Side-chain swaps in a minibinder against an aldolase

A leucine on a loop of 4-hydroxy-4-methyl-2-oxoglutarate aldolase from Pseudomonadota marks the site considered here. Around it lie a glycine-rich loop, charged side chains and a stretch of mostly polar residues. A 67-residue minibinder faces this surface with two helices.

Target sequence: MSSLIYEGKKMKLTTDLCDEYEEDLITGSLQLLPLQFNMYGKKRQIAGEVTTIKALEDNSMVRKTLGSKGDGRILLIDGGGSRRFALMGGDLGQVAEKNSWQGVIVFGCIRDVAELSVLDVGVWALGTCPRKSIKKNSGSINENIYIENVLISSGDYCAADEDGVIISKKKLY

Starting binder sequence: PREAALEAELESLERRIYQGNRQLNEAAADKENRDTPAGKRRMRELDEELQRLLARYNEVMQEYAAA

Folding the sequences together gives this model.
Amino acid sequence: MSSLIYEGKKMKLTTDLCDEYEEDLITGSLQLLPLQFNMYGKKRQIAGEVTTIKALEDNSMVRKTLGSKGDGRILLIDGGGSRRFALMGGDLGQVAEKNSWQGVIVFGCIRDVAELSVLDVGVWALGTCPRKSIKKNSGSINENIYIENVLISSGDYCAADEDGVIISKKKLY
Amino acid sequence: PREAALEAELESLERRIYQGNRQLNEAAADKENRDTPAGKRRMRELDEELQRLLARYNEVMQEYAAA
Repeated sequence: MSSLIYEGKKMKLTTDLCDEYEEDLITGSLQLLPLQFNMYGKKRQIAGEVTTIKALEDNSMVRKTLGSKGDGRILLIDGGGSRRFALMGGDLGQVAEKNSWQGVIVFGCIRDVAELSVLDVGVWALGTCPRKSIKKNSGSINENIYIENVLISSGDYCAADEDGVIISKKKLY
Repeated sequence: PREAALEAELESLERRIYQGNRQLNEAAADKENRDTPAGKRRMRELDEELQRLLARYNEVMQEYAAA
């Protein structure tokens, strides 16, 4: 399984980053999301600058944001942990791939697992739900979010792989 | 005035929605109790409360967007 090499740098494993930046874990500038995410997209390792969304059972802001150029960013969606509705599915996965997002990390659920599995993006989520979200133009983009007491801001840096998701106030590479 | 009151209500509703989702997820993950009559009743009550909270959240969001 080859890793992506971009501009002369290799992606580091979350385990290696935690070992290398142990002092940052102590100070809190590097944080672990204390959650068991499942992976649904074809990419199983991603890293990039974070854009945040709060989306409480309404995916209007998710659609708007993924429809813009991702430029290798990671979209981190605070869905409130809801398992009642999915915040994205196959169509938005295709949009994310087209717009060069590294991936999407959802504190909530997704749908269309079969479609997502073949797209060249990362998709992390708590699970699946076959019901779609409403579209009433609610939610926020780029505002600070909290996931299990981890404060996440747009402009933070994220790395995610099979071992977990980490968030850093500092660039990791 | 009205904008600040709406913002405060949104923040309160968000906290209650997050709490409700956490409680529902915990109840659904509790294999020992989730399929019992009491466990099913608790999950239904949490779901109904979330429905009320989300309905109110969306009402306040509409008023806030118009302000």

All structures and outcomes here are computed, and only experiments could confirm them. Each variant is compared with the template, meaning the best design so far, and every swap is in the binder.

What does E14->D do? In helix 1, E14 forms a salt bridge with target K54 and rests against target L56.

Result: The variant is predicted to bind far worse, and it cannot be placed reliably on the target. Aspartate keeps the charge but is one carbon shorter, which suggests that reach matters here.

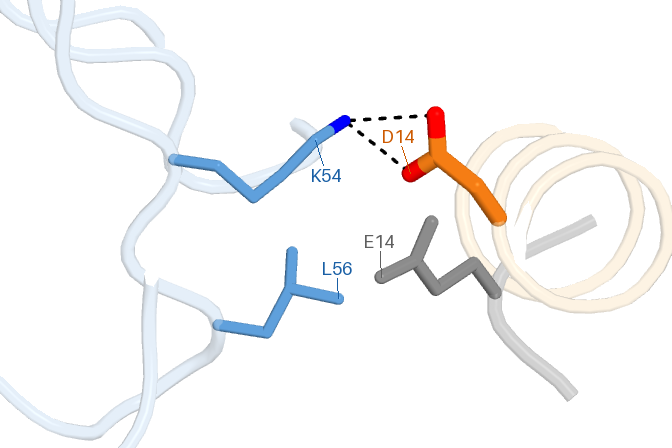
E14->D beside target K54 and L56, with the old side chain gray, the new one orange and target residues blue. The close-ups each come from a single predicted structure, whose polar contacts are dashed; the text follows the consensus of the predictions, so the two can differ.

How does N21->E + Y57->R fare? N21 in helix 1 hydrogen-bonds to the backbone of target G80 and touches target G81 and S82. Y57 in helix 2 leans on target L56.

Result: It underperforms badly in silico, with no dependable binding arrangement. Glutamate cannot donate a hydrogen bond as asparagine can, and arginine puts a charge beside a leucine, so either swap could be responsible.

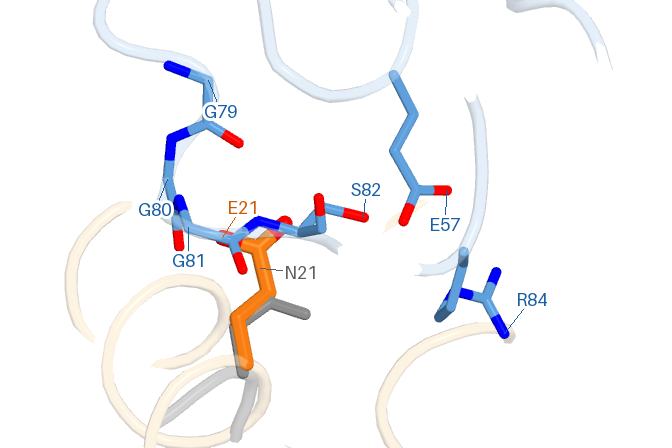
N21->E, overlaid on the template's pose, near target E57, G79 to S82 and R84.

What follows from Y18->V? This helix 1 tyrosine lies against target L56, D78 and G80 and hydrogen-bonds to D78.

Result: The modelled interface deteriorates. Valine reaches only target G80, the binder shifts, and its M61 loses touch with target S138. A small branched side chain probably cannot fill the space that the ring occupies.

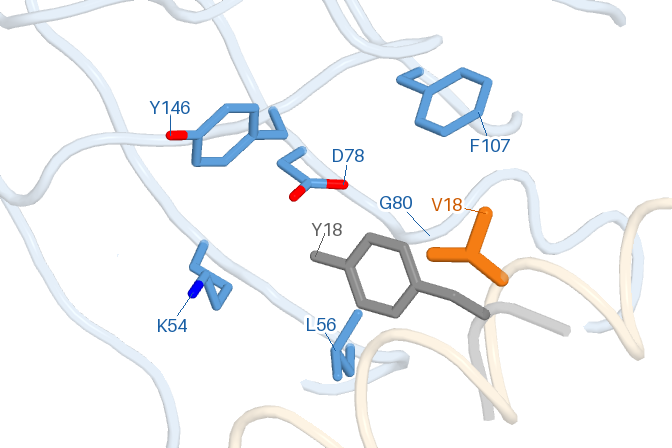
Y18->V among target K54, L56, D78, G80 and Y146.

What happens with L50->Y? L50, in helix 2, sits against target R84.

Result: This variant is far inferior by the score, and its position on the target is uncertain. The ring may be too bulky for the space beside the arginine, though there are no reliable contacts to confirm this.

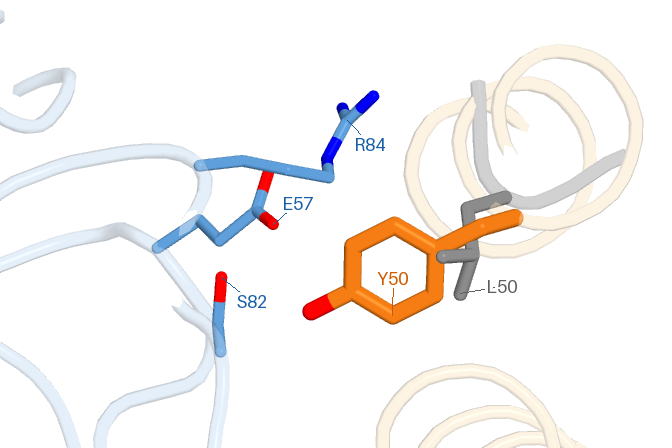
L50->Y, overlaid on the template's pose, with target E57, S82 and R84.

How does Y18->Q + L54->T compare? Binder Y18 meets target L56, D78 and G80, while L54 in helix 2 nestles against target L56 and E57.

Result: Predicted binding is much worse, and no convincing complex emerges. Both swaps take nonpolar surface away from target L56, a plausible cause, although their shares cannot be separated.

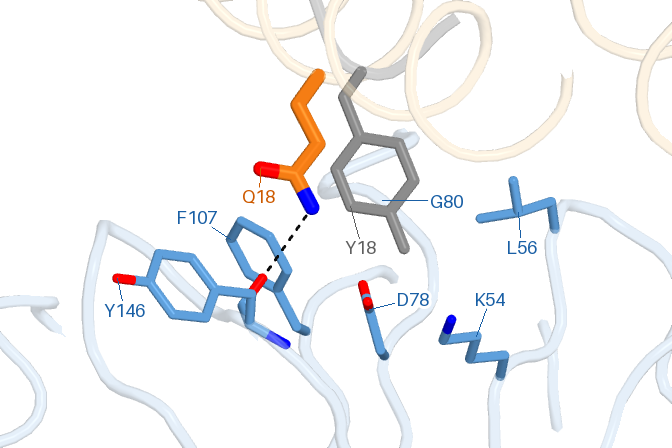
Y18->Q with target K54, L56, D78, G80 and Y146.

What is the effect of N58->Y? From helix 2, N58 only grazes target I134 and S138.

Result: The modelled interface improves greatly, and this variant becomes the template. Y58 hydrogen-bonds to the backbone of target L56 and lies against target I134, K136 and S138. The larger side chain appears to span a gap, with its ring on one loop and its hydroxyl anchored to another.

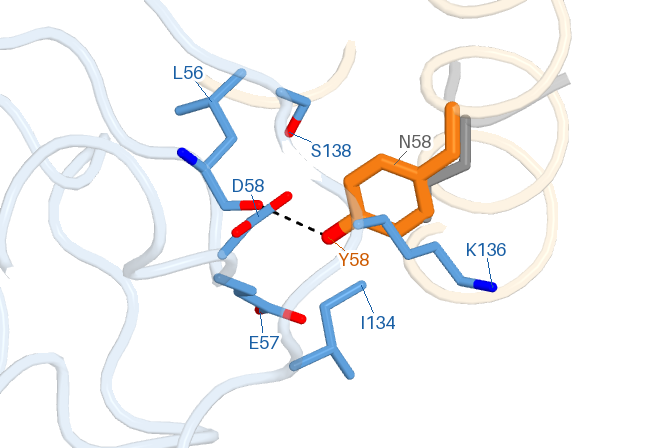
N58->Y amid target L56, I134, K136 and S138.

What comes of E7->R + A65->Q? Neither E7 in helix 1 nor A65 near the end of helix 2 has a lasting contact with the target.

Result: The pair outperforms the template in silico, and both swaps are carried forward. Q65 hydrogen-bonds to the backbone of target N137, while R7 finds no steady partner. The new bond is the likelier explanation, but a contribution from the charge reversal cannot be excluded.

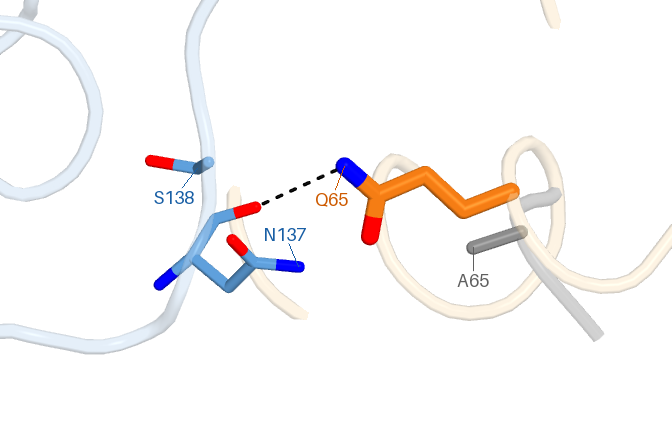
A65->Q next to target N137 and S138.

Where does E14->Y + N25->Y lead? In the template, E14 pairs with target K54. N25, further along helix 1, hydrogen-bonds to the backbone of target G81 and touches target R83.

Result: The variant is predicted to bind worse. Y14 contacts target K54, L56 and D78 and hydrogen-bonds to D78, but the salt bridge is gone. Y25 stays against target R83 without the backbone bond. The new contacts apparently fail to repay the lost polar ones.

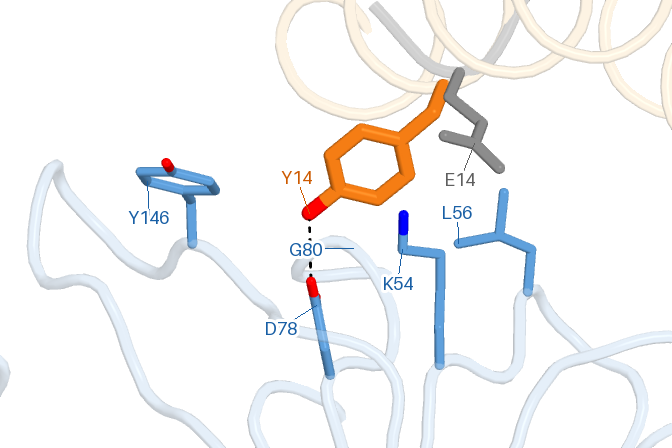
E14->Y near target K54, L56 and D78.

What about L54->K + Y57->F? Both of these helix 2 residues touch target L56, and binder L54 also meets target E57.

Result: By the score it is much inferior, with no trustworthy placement on the target. Burying a lysine's charge against a leucine may be costly, though the missing tyrosine hydroxyl could also matter.

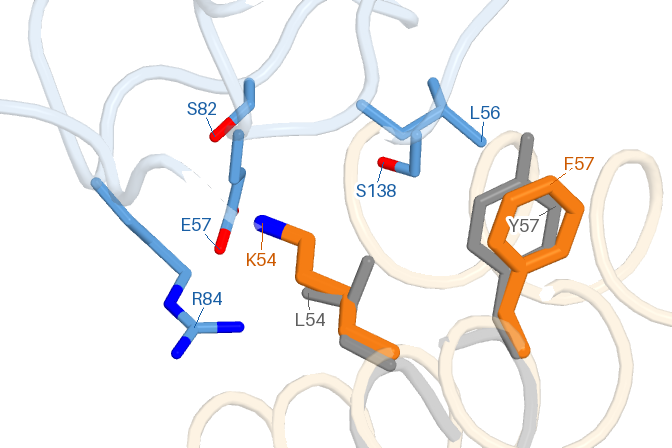
L54->K + Y57->F, overlaid on the template's pose, with target L56, E57, R84 and S138.

How does the single swap L54->Q behave? It puts a neutral, polar side chain where leucine contacts target L56 and E57.

Result: It underperforms in silico. Q54 still touches target E57 and gains a hydrogen bond to the backbone of target L56, but no longer packs against that leucine. Nonpolar contact seems to be worth more here than the added bond.

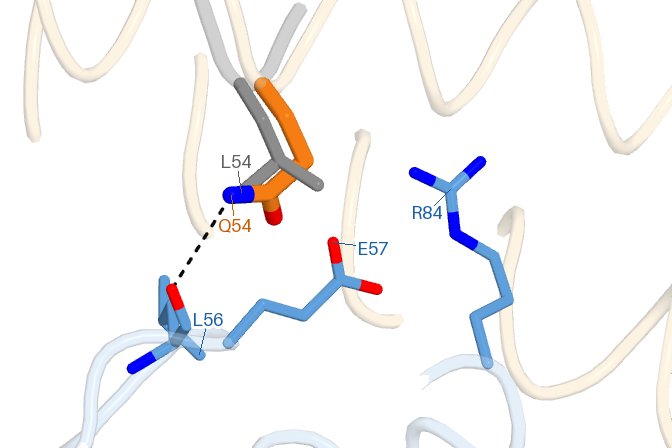
L54->Q beside target L56, E57 and R84.

And L54->F? An aromatic ring now replaces the leucine that adjoins target L56 and E57.

Result: The modelled interface deteriorates sharply. F54 keeps both neighbors and binder E14 picks up target L56, but binder Y57 loses that leucine and binder N21 loses its contact with target G81. The ring probably pushes nearby residues out of place, implying that shape matters as well as nonpolar character.

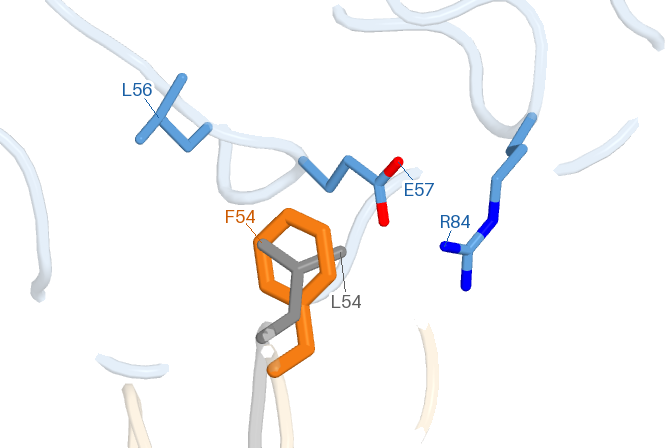
L54->F beside target L56, E57 and R84.

What does P1->S + Q51->D bring? P1, at the binder's tip, has no regular contact with the target, and Q51 in helix 2 just brushes target R84.

Result: This variant is predicted to bind better and becomes the template, with both swaps retained. D51 forms a salt bridge with target R84, joining binder D47 on that arginine. Since S1 makes no steady contact, the charge pairing is the probable source of the gain, though it is not tested alone.

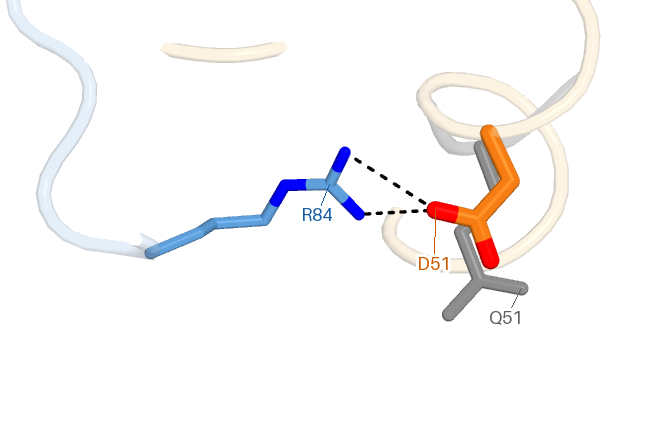
Q51->D with target R84.

How does I17->Y + Q65->N turn out? In the template, I17 of helix 1 rests on target L56, and Q65 bonds to the backbone of target N137.

Result: It is inferior by the score. Y17 touches target L56 and E57 and hydrogen-bonds to the latter, while binder N21 trades its packing against target G81 for a backbone hydrogen bond. The shorter N65 scarcely reaches target N137. Losing that anchor may outweigh the additions, or the tyrosine may carry a cost of its own.

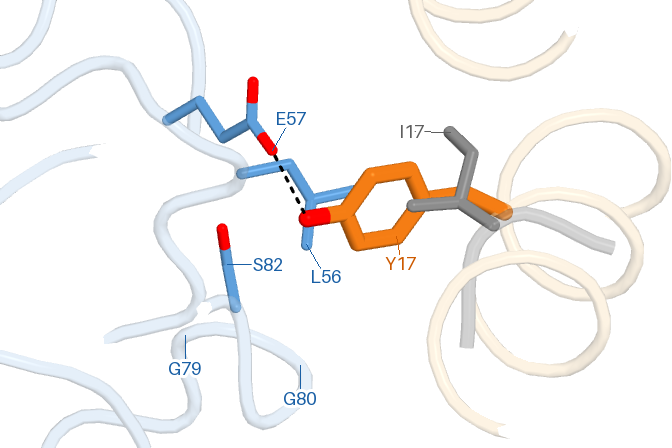
I17->Y near target L56, E57, G80 and S82.

What happens with L54->R + Y57->R? The leucine and tyrosine both border target L56, with the leucine also against target E57.

Result: Predicted binding falls steeply, and the complex has no well-defined arrangement. Two long, charged side chains are probably poor replacements for the nonpolar surface around target L56.

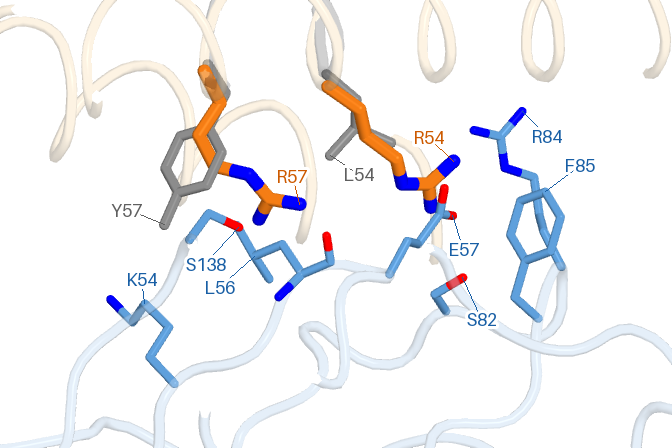
L54->R + Y57->R, overlaid on the template's pose, with target K54, L56, E57 and R84.

What does Y57->R do alone? The tyrosine lies on target L56, directly beside binder Y58.

Result: The modelled interface deteriorates, though less than when this swap is paired with N21->E or L54->R. R57 still touches target L56, but binder Y58 loses its backbone hydrogen bond and its contacts with target I134 and S138. The ring at binder position 57 may therefore help keep its neighbor seated.

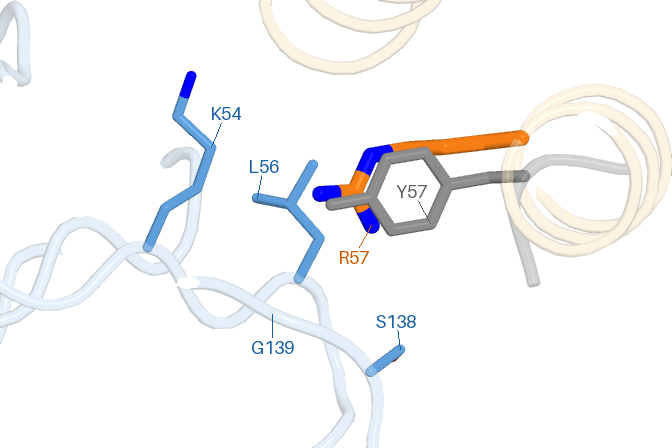
Y57->R among target K54, L56, S138 and G139.

How does Y18->F + D51->L perform? In the current template, Y18 touches only target G80, and D51 forms a salt bridge with target R84.

Result: It underperforms by a wide margin in silico. F18 contacts target L56, D78 and G80, but L51 hardly meets target R84, and binder D47 loses a backbone hydrogen bond with that arginine. A loosened hold on R84 is a likely cause, although removal of the tyrosine hydroxyl may contribute.

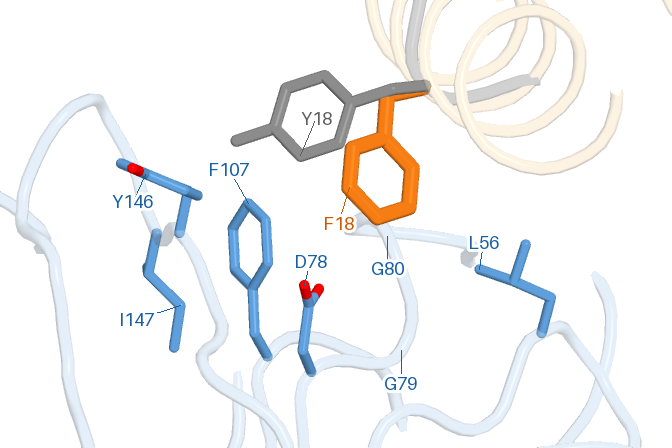
Y18->F with target L56, D78, G80, F107 and Y146.

The best design overall carries P1->S + E7->R + Q51->D + N58->Y + A65->Q. It is predicted to bind far better than the starting design, and its interface is modelled with confidence.

Final binder sequence: SREAALRAELESLERRIYQGNRQLNEAAADKENRDTPAGKRRMRELDEELDRLLARYYEVMQEYQAA

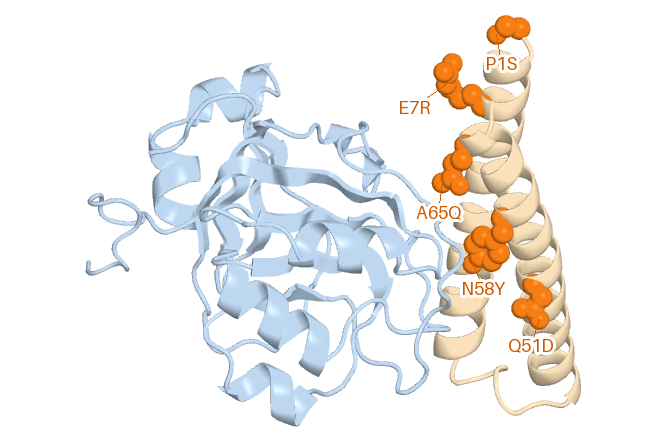
The whole final complex, with the target pale blue, the binder pale orange and the side chains that differ from the start as orange spheres.

The predictions favor a binder that surrounds target L56 with well-fitted nonpolar surface, supplied here by I17, L54 and Y57. They also favor a tyrosine at binder position 58, linking the backbone of that leucine to the target loop from I134 to S138, and probably a glutamine at position 65, long enough to reach target N137. Along the target's glycine-rich loop, the preferred design keeps the ring of Y18 and the small amides of N21 and N25, which bond to backbone atoms.

The target's basic residues appear best met by acids: a glutamate at binder position 14 for target K54, and aspartates at 47 and 51, beside L50, for target R84. The predictions argue against shorter side chains at binder positions 14 and 18, aromatic rings at 50 and 54, polar or charged residues at 54, and arginine at 57. Extra contacts alone do not ensure a better predicted binder, and the favored swaps add them where the old side chain did little.